How does a protein grip a surface that offers so little to hold? This site on the septum formation initiator from Streptomyces is mostly β-strand, with a helix alongside, and is lined with alanine, glycine, serine, threonine and a few glutamates. Large hydrophobic side chains are scarce.

The target sequence: MAGIQIGLIAYTAQQAGTAARSGARAASLQESAQDGCVNAISDWLSVGCSAAEGAEEVTVTATVDIPSIVPGWDFGTAQKTATMPLDH

The starting binder, a nanobody: EVQLLESGGGLVQAGDSLRLSCAASGRTSSITVMGWFRQAPGKEREFVAAIIWAIGKTYYADSVKGRFTISRDNAKNTVYLQMNSLKPEDTAIYYCAAISGNGYVTLDRPEDYNYWGQGTQVTVSS

Modelled complex:
Amino acid sequence: MAGIQIGLIAYTAQQAGTAARSGARAASLQESAQDGCVNAISDWLSVGCSAAEGAEEVTVTATVDIPSIVPGWDFGTAQKTATMPLDH
Amino acid sequence: EVQLLESGGGLVQAGDSLRLSCAASGRTSSITVMGWFRQAPGKEREFVAAIIWAIGKTYYADSVKGRFTISRDNAKNTVYLQMNSLKPEDTAIYYCAAISGNGYVTLDRPEDYNYWGQGTQVTVSS
């Protein structure tokens, strides 16, 4: 059980990074950052994305809930960011 | 809910420096951006500076670039605005603002900020 839970934490962090990069690419093309985040990772994971547009770039932060197989325990979220230049 | 409290305003002479502080309290874990806006009488609220909380990346209005510095203290949930080489045209009420939650925001649009402080007056005499 402990090994599987550690694997879920690591997997969720990897998925958060993928979501952030996909969300940032979508946002840089003036497409939906949330859709980019959600579509890039496993359907069973819950992801929220915030996109912050500066003058020449957008930064997306993806927050993914870490699944728990340990009853009564909460492992929180994994959070990753990605930055992409704005198209033109 | 997030509450923002500014401090550090006052009256100074042109060329002086001031440091503003903004402490965030409440549900601060969802804050993604903190920033500063200012409003002179009879004018619209103007973007000054912003910082992306997770990575510390900073953005500045052209009118203050090189003179003002935004920084953060993660442990205190506090953002600072160091204002150097102040000019009379910097005279305004300075507001701390924060963005919380998911979605797409543009850092220099005041409409995209969820939470606002009460403001602190900065007056720069010539």

Residues are numbered sequentially along each chain, not by an antibody scheme. Every structure here, and every gain, loss or tie, is a computational estimate rather than a measurement.

The binder's CDR3 loop runs along the target strand from Gly48 to Glu53, pairing backbone with backbone. CDR2 meets the target's Glu57, Thr59 and Thr81, and CDR1 its Ser50. Each step makes one substitution in the current lead, the best design so far.

## Step 1: Tyr104 to Leu

The binder's Tyr104, in CDR3, rests against the target's Ala27, Ala51 and Glu53 and hydrogen bonds to Glu53. The predicted effect of leucine on affinity is severely detrimental. No reliable binding arrangement emerges, perhaps because leucine offers no polar group in place of the hydroxyl.

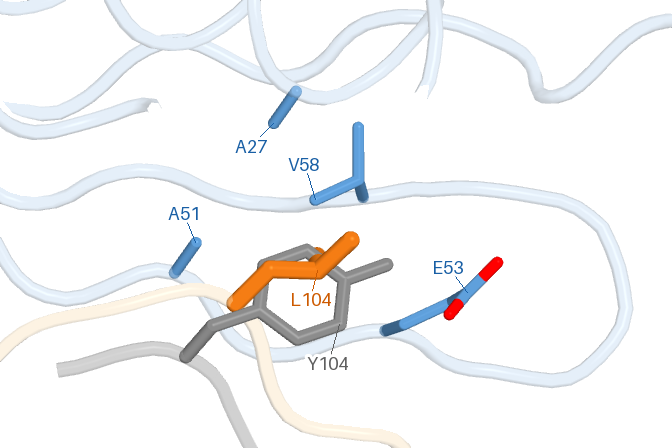
Tyr104 to Leu, with the old side chain gray, the new one orange and the target's Ala27, Ala51, Glu53 and Val58 blue. The close-ups each come from a single predicted structure, whose polar contacts are dashed; some don't hold up in repeat predictions, and the text doesn't count them.

## Step 2: Thr106 to Lys

The binder's Thr106 only grazes the target's Glu53. Versus the current lead, the lysine variant is predicted to bind better, and it takes over. Lysine lies against Glu53, and its positive charge probably suits that acidic neighbor, although no salt bridge appears.

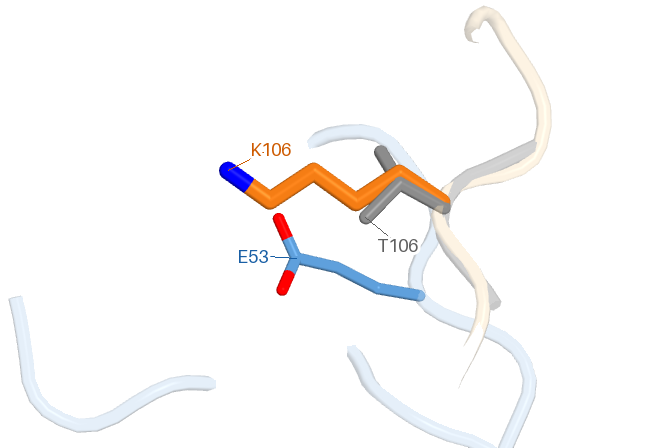
Thr106 to Lys beside the target's Glu53.

## Step 3: Lys106 to Asn

Asparagine now replaces that lysine against the target's Glu53. This variant is expected to associate less readily, so lysine stays. Asparagine still touches Glu53, and the binder's Tyr104 even adds a contact with the target's Val58, suggesting that lysine's charge or length matters more than touch alone.

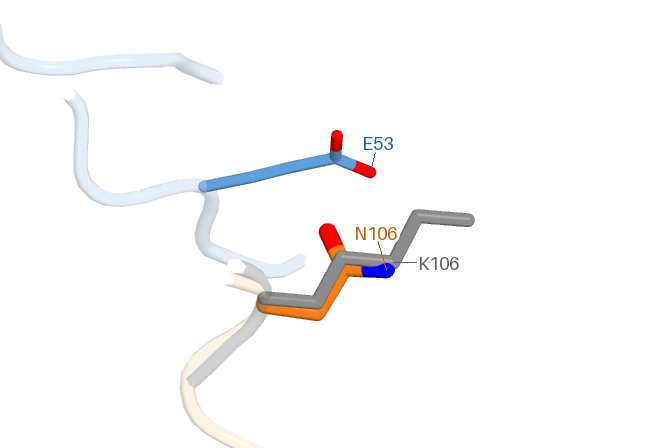
Lys106 to Asn beside the target's Glu53.

## Step 4: Val105 to Met

The binder's Val105 makes backbone hydrogen bonds with the target's Ala51 and Glu53 and leans on Ala52. With methionine, the target should be bound about as well, by prediction, and valine remains. The backbone bonds survive while the Ala52 contact goes, so that contact seems dispensable.

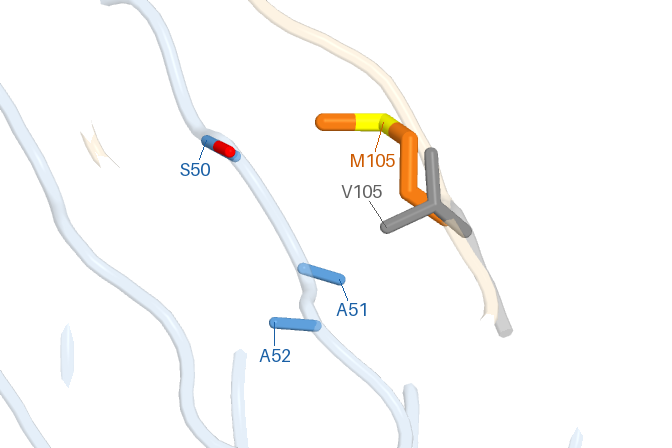
Val105 to Met near the target's Ser50, Ala51 and Ala52.

## Step 5: Gly103 to Asn

The binder's Gly103 pairs its backbone with the target's Cys49 and Ala51. Once asparagine is introduced, the modelled interaction weakens. The Cys49 bond disappears, and a new contact between the binder's Tyr104 and the target's Val58 does not compensate. A side chain here may disturb the close approach of the two backbones.

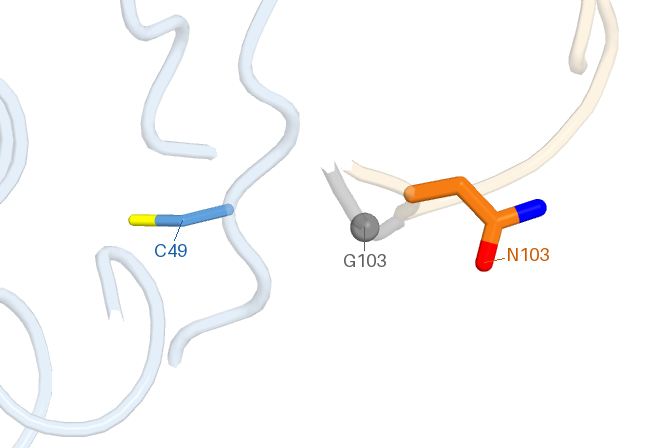
Gly103 to Asn near the target's Cys49.

## Step 6: Asn102 to Asp

The binder's Asn102 sits against the target's Gly48 and Cys49. Little effect on affinity is expected from aspartate, and the lead is unchanged. The similarly shaped side chain keeps both contacts, apparently tolerating the charge, while the binder's Ile52 settles against the target's Ala52.

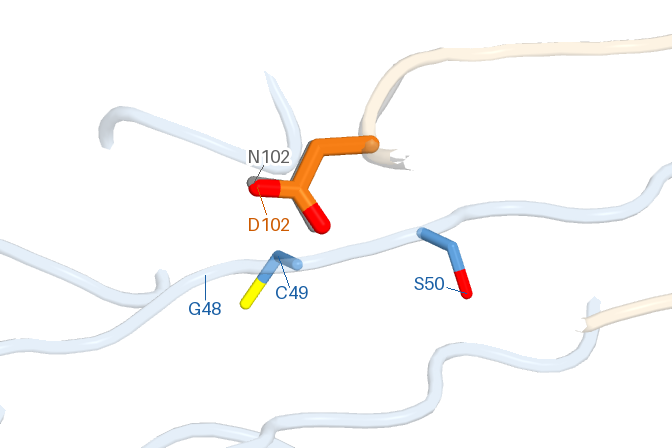
Asn102 to Asp near the target's Gly48, Cys49 and Ser50.

## Step 7: Val105 to Thr

Threonine replaces the valine that lies along the target's Ala51 to Glu53. Predicted binding matches the current lead's, so valine stays. Threonine keeps the backbone pairing and trades the Ala52 contact for a hydrogen bond to Ala51's backbone, seemingly an even exchange.

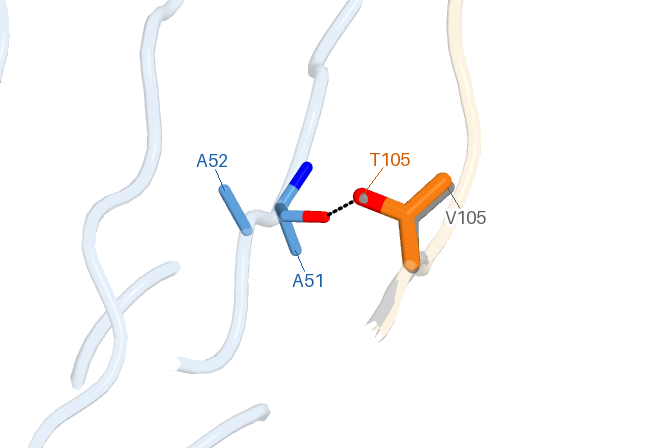
Val105 to Thr near the target's Ala51 and Ala52.

## Step 8: Val105 to Ile

Isoleucine adds one carbon to the same valine beside the target's Ala52. The variant is predicted to associate less readily and is set aside. Both backbone bonds and the Ala52 contact persist, so the contacts do not explain the decline.

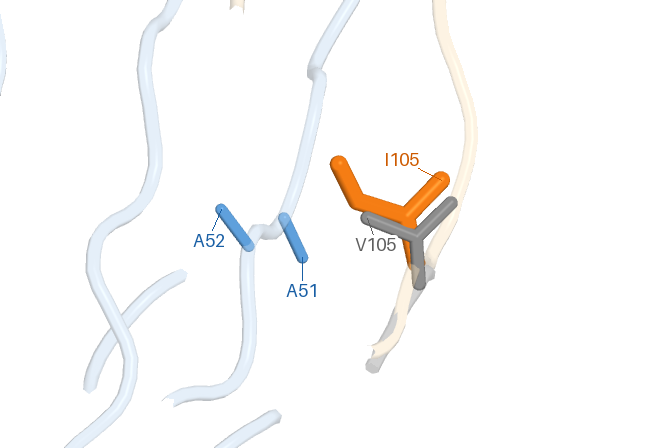
Val105 to Ile near the target's Ala51 and Ala52.

## Step 9: Thr32 to Ala

In the current lead, CDR1's Thr32 just brushes the target's Ser50. Following the change to alanine, computed binding is about the same, and threonine is retained. Alanine's contact is equally faint, so there was probably little to lose.

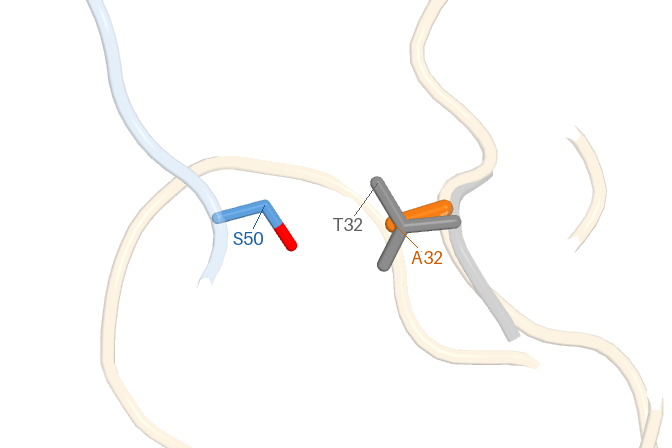
Thr32 to Ala beside the target's Ser50.

## Step 10: Leu107 to Phe

The binder's Leu107 covers the target's Ala52 and Glu53 and makes a backbone hydrogen bond to Glu53. Once phenylalanine is introduced, the predicted interaction weakens sharply. The complex can no longer be modelled with confidence; a rigid ring may not fit where leucine does.

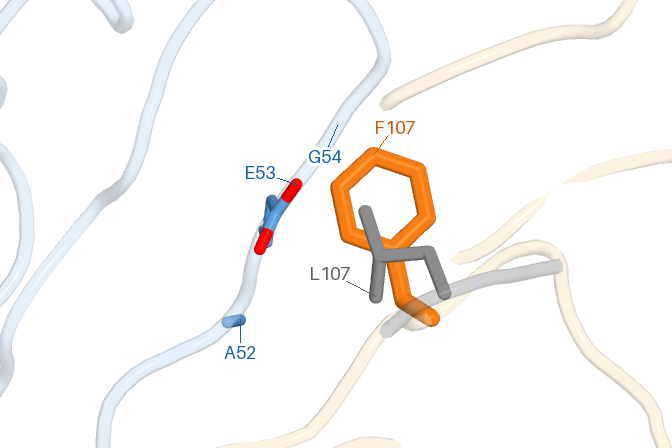
Leu107 to Phe near the target's Ala52, Glu53 and Gly54.

## Step 11: Tyr104 to Asn

Asparagine replaces the tyrosine that touches the target's Ala27, Ala51 and Glu53. The predicted effect on affinity is strongly beneficial, making this the current lead. Asn104 keeps the Ala51 contact and hydrogen bonds to the backbone of the target's Glu31 and Ala33, where a loop enters a helix. The binder's Ile52 also meets the target's Ala52. A short amide seems to satisfy backbone groups that tyrosine does not engage, and that leucine's hydrocarbon side chain cannot.

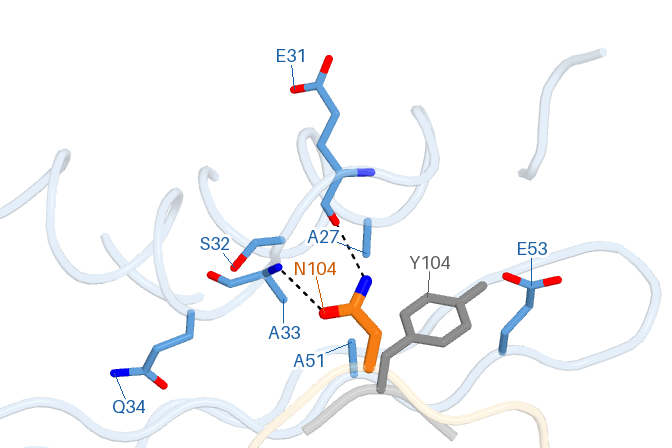
Tyr104 to Asn among the target's Ala27, Glu31, Ala33, Ala51 and Glu53.

## Step 12: Thr32 to Gln

In this lead, the binder's Thr32 both touches and hydrogen bonds to the target's Ser50. The glutamine variant is predicted to bind worse and is dropped. It keeps the contact but loses the bond, probably because its polar end extends too far.

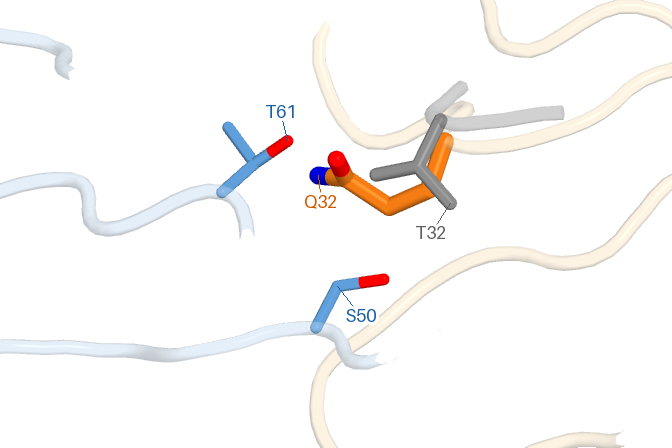
Thr32 to Gln near the target's Ser50 and Thr61.

## Step 13: Leu107 to Gly

Glycine removes the side chain covering the target's Ala52 and Glu53. The variant is expected to associate far less readily, and no dependable complex is found. Taken with phenylalanine, this suggests the position needs hydrophobic bulk of a particular shape.

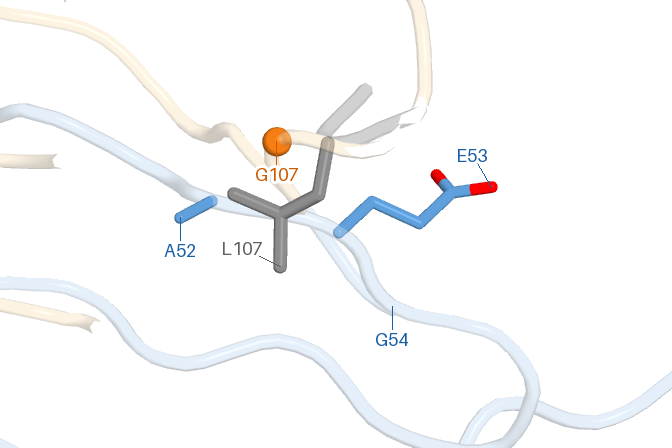
Leu107 to Gly, overlaid on the earlier design's pose, with the target's Ala52, Glu53 and Gly54.

## Step 14: Gly103 to Leu

Leucine replaces the glycine paired with the target's Cys49 and Ala51. Following this substitution, the target is predicted to be bound far worse. The binder's placement becomes uncertain, consistent with too little room for a side chain.

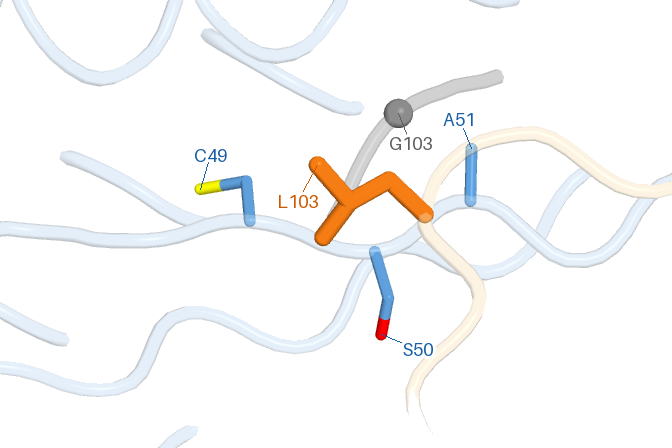
Gly103 to Leu near the target's Cys49, Ser50 and Ala51.

## Step 15: Gly103 to Ser

Serine is a much smaller addition at that same pairing with the target's Cys49 and Ala51. Once it is introduced, the computed interaction weakens greatly. The Cys49 bond is lost, as is the binder's Thr32 bond to the target's Ser50, although the binder's Lys57 gains packing against the target's Glu57. Even a small side chain appears to disrupt the pairing, so glycine stays.

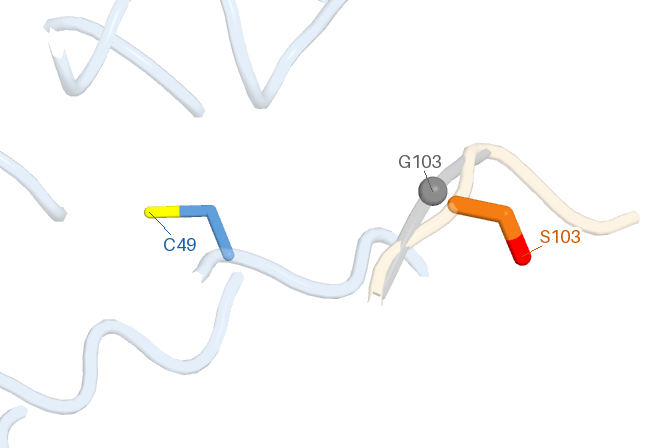
Gly103 to Ser near the target's Cys49.

## Step 16: Val105 to Tyr

Tyrosine replaces the valine that pairs with the target's Ala51 and Glu53 and touches Ala52. The expected effect on affinity is beneficial, and this becomes the current lead. The backbone bonds hold, the Ala52 contact goes, and the binder's Thr32 now reaches the target's Thr61. The ring makes no clear contact of its own, so the benefit may be indirect.

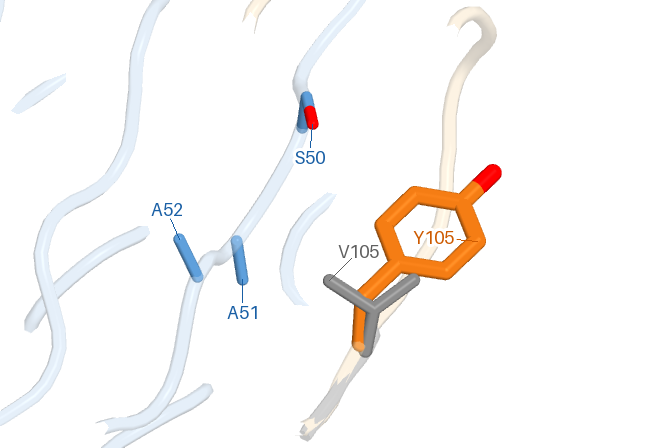
Val105 to Tyr near the target's Ser50, Ala51 and Ala52.

## Step 17: Asn104 to Tyr

The original tyrosine returns in place of the asparagine bonded to the target's Glu31 and Ala33. Versus the current lead, predicted binding is far worse. Tyrosine recovers its old contacts, and the binder's Gly101 gains a hydrogen bond to the target's Ser50. However, both asparagine bonds vanish, along with the binder's Thr32 and Ile52 contacts to the target's Thr61 and Ala52, respectively. This supports the amide's importance, and asparagine stays.

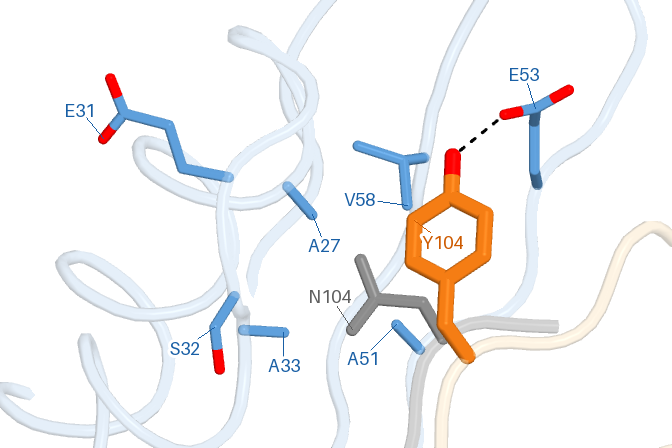
Asn104 to Tyr among the target's Ala27, Glu31, Ala33, Ala51 and Glu53.

## Step 18: Tyr59 to Met

CDR2's Tyr59 rests on the target's Gly54 and hydrogen bonds to Glu57. The methionine variant is predicted to associate about as readily, so tyrosine is kept. Methionine loses the bond but touches Gly54 and Ala55, while the binder's Lys57 packs against the target's Glu57, plausibly balancing the loss.

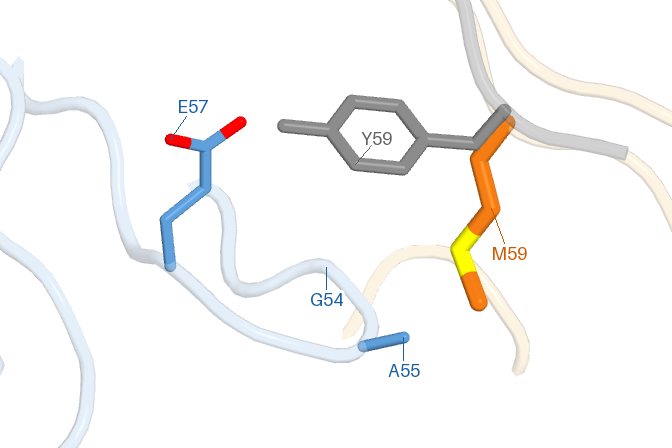
Tyr59 to Met near the target's Gly54, Ala55 and Glu57.

## What this target wants

The best design carries Tyr104 to Asn, Val105 to Tyr and Thr106 to Lys. It has a confidently modelled interface and is predicted to bind far better than the starting nanobody.

The final sequence: EVQLLESGGGLVQAGDSLRLSCAASGRTSSITVMGWFRQAPGKEREFVAAIIWAIGKTYYADSVKGRFTISRDNAKNTVYLQMNSLKPEDTAIYYCAAISGNGNYKLDRPEDYNYWGQGTQVTVSS

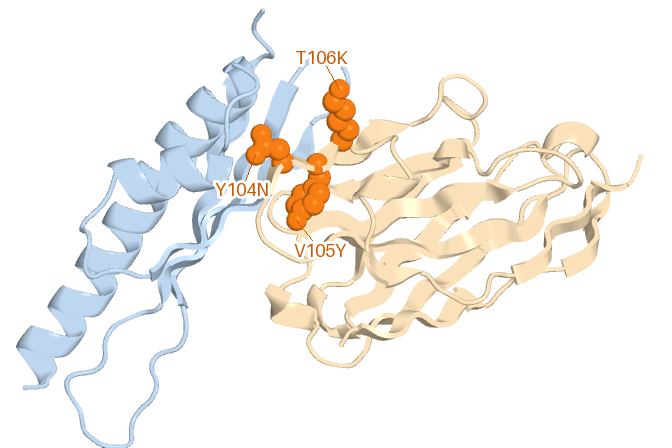
The final complex, with the target pale blue, the binder pale orange and side chains that differ from the start as orange spheres.

The predictions favor a CDR3 whose positions 103, 105 and 107 pair with the backbone of the target's Cys49, Ala51 and Glu53. Within that loop, they favor glycine at 103, asparagine at 104 to bond with the target's Glu31 and Ala33 backbone, lysine at 106 beside Glu53, and leucine at 107 over Ala52. Position 105 is more permissive, with tyrosine preferred, and 102 accepts asparagine or aspartate.

Outside CDR3, the binder's Thr32 suits the target's Ser50, and position 59 takes tyrosine or methionine. The binder's Ile52 and Ile55 contacts and its Lys57 salt bridge to the target's Glu57 are present at start and finish but remain untested.

Above all, the predictions argue against a side chain at 103, leucine or tyrosine at 104, and phenylalanine or glycine at 107. Isoleucine at 105, asparagine at 106 and glutamine at 32 are also best avoided.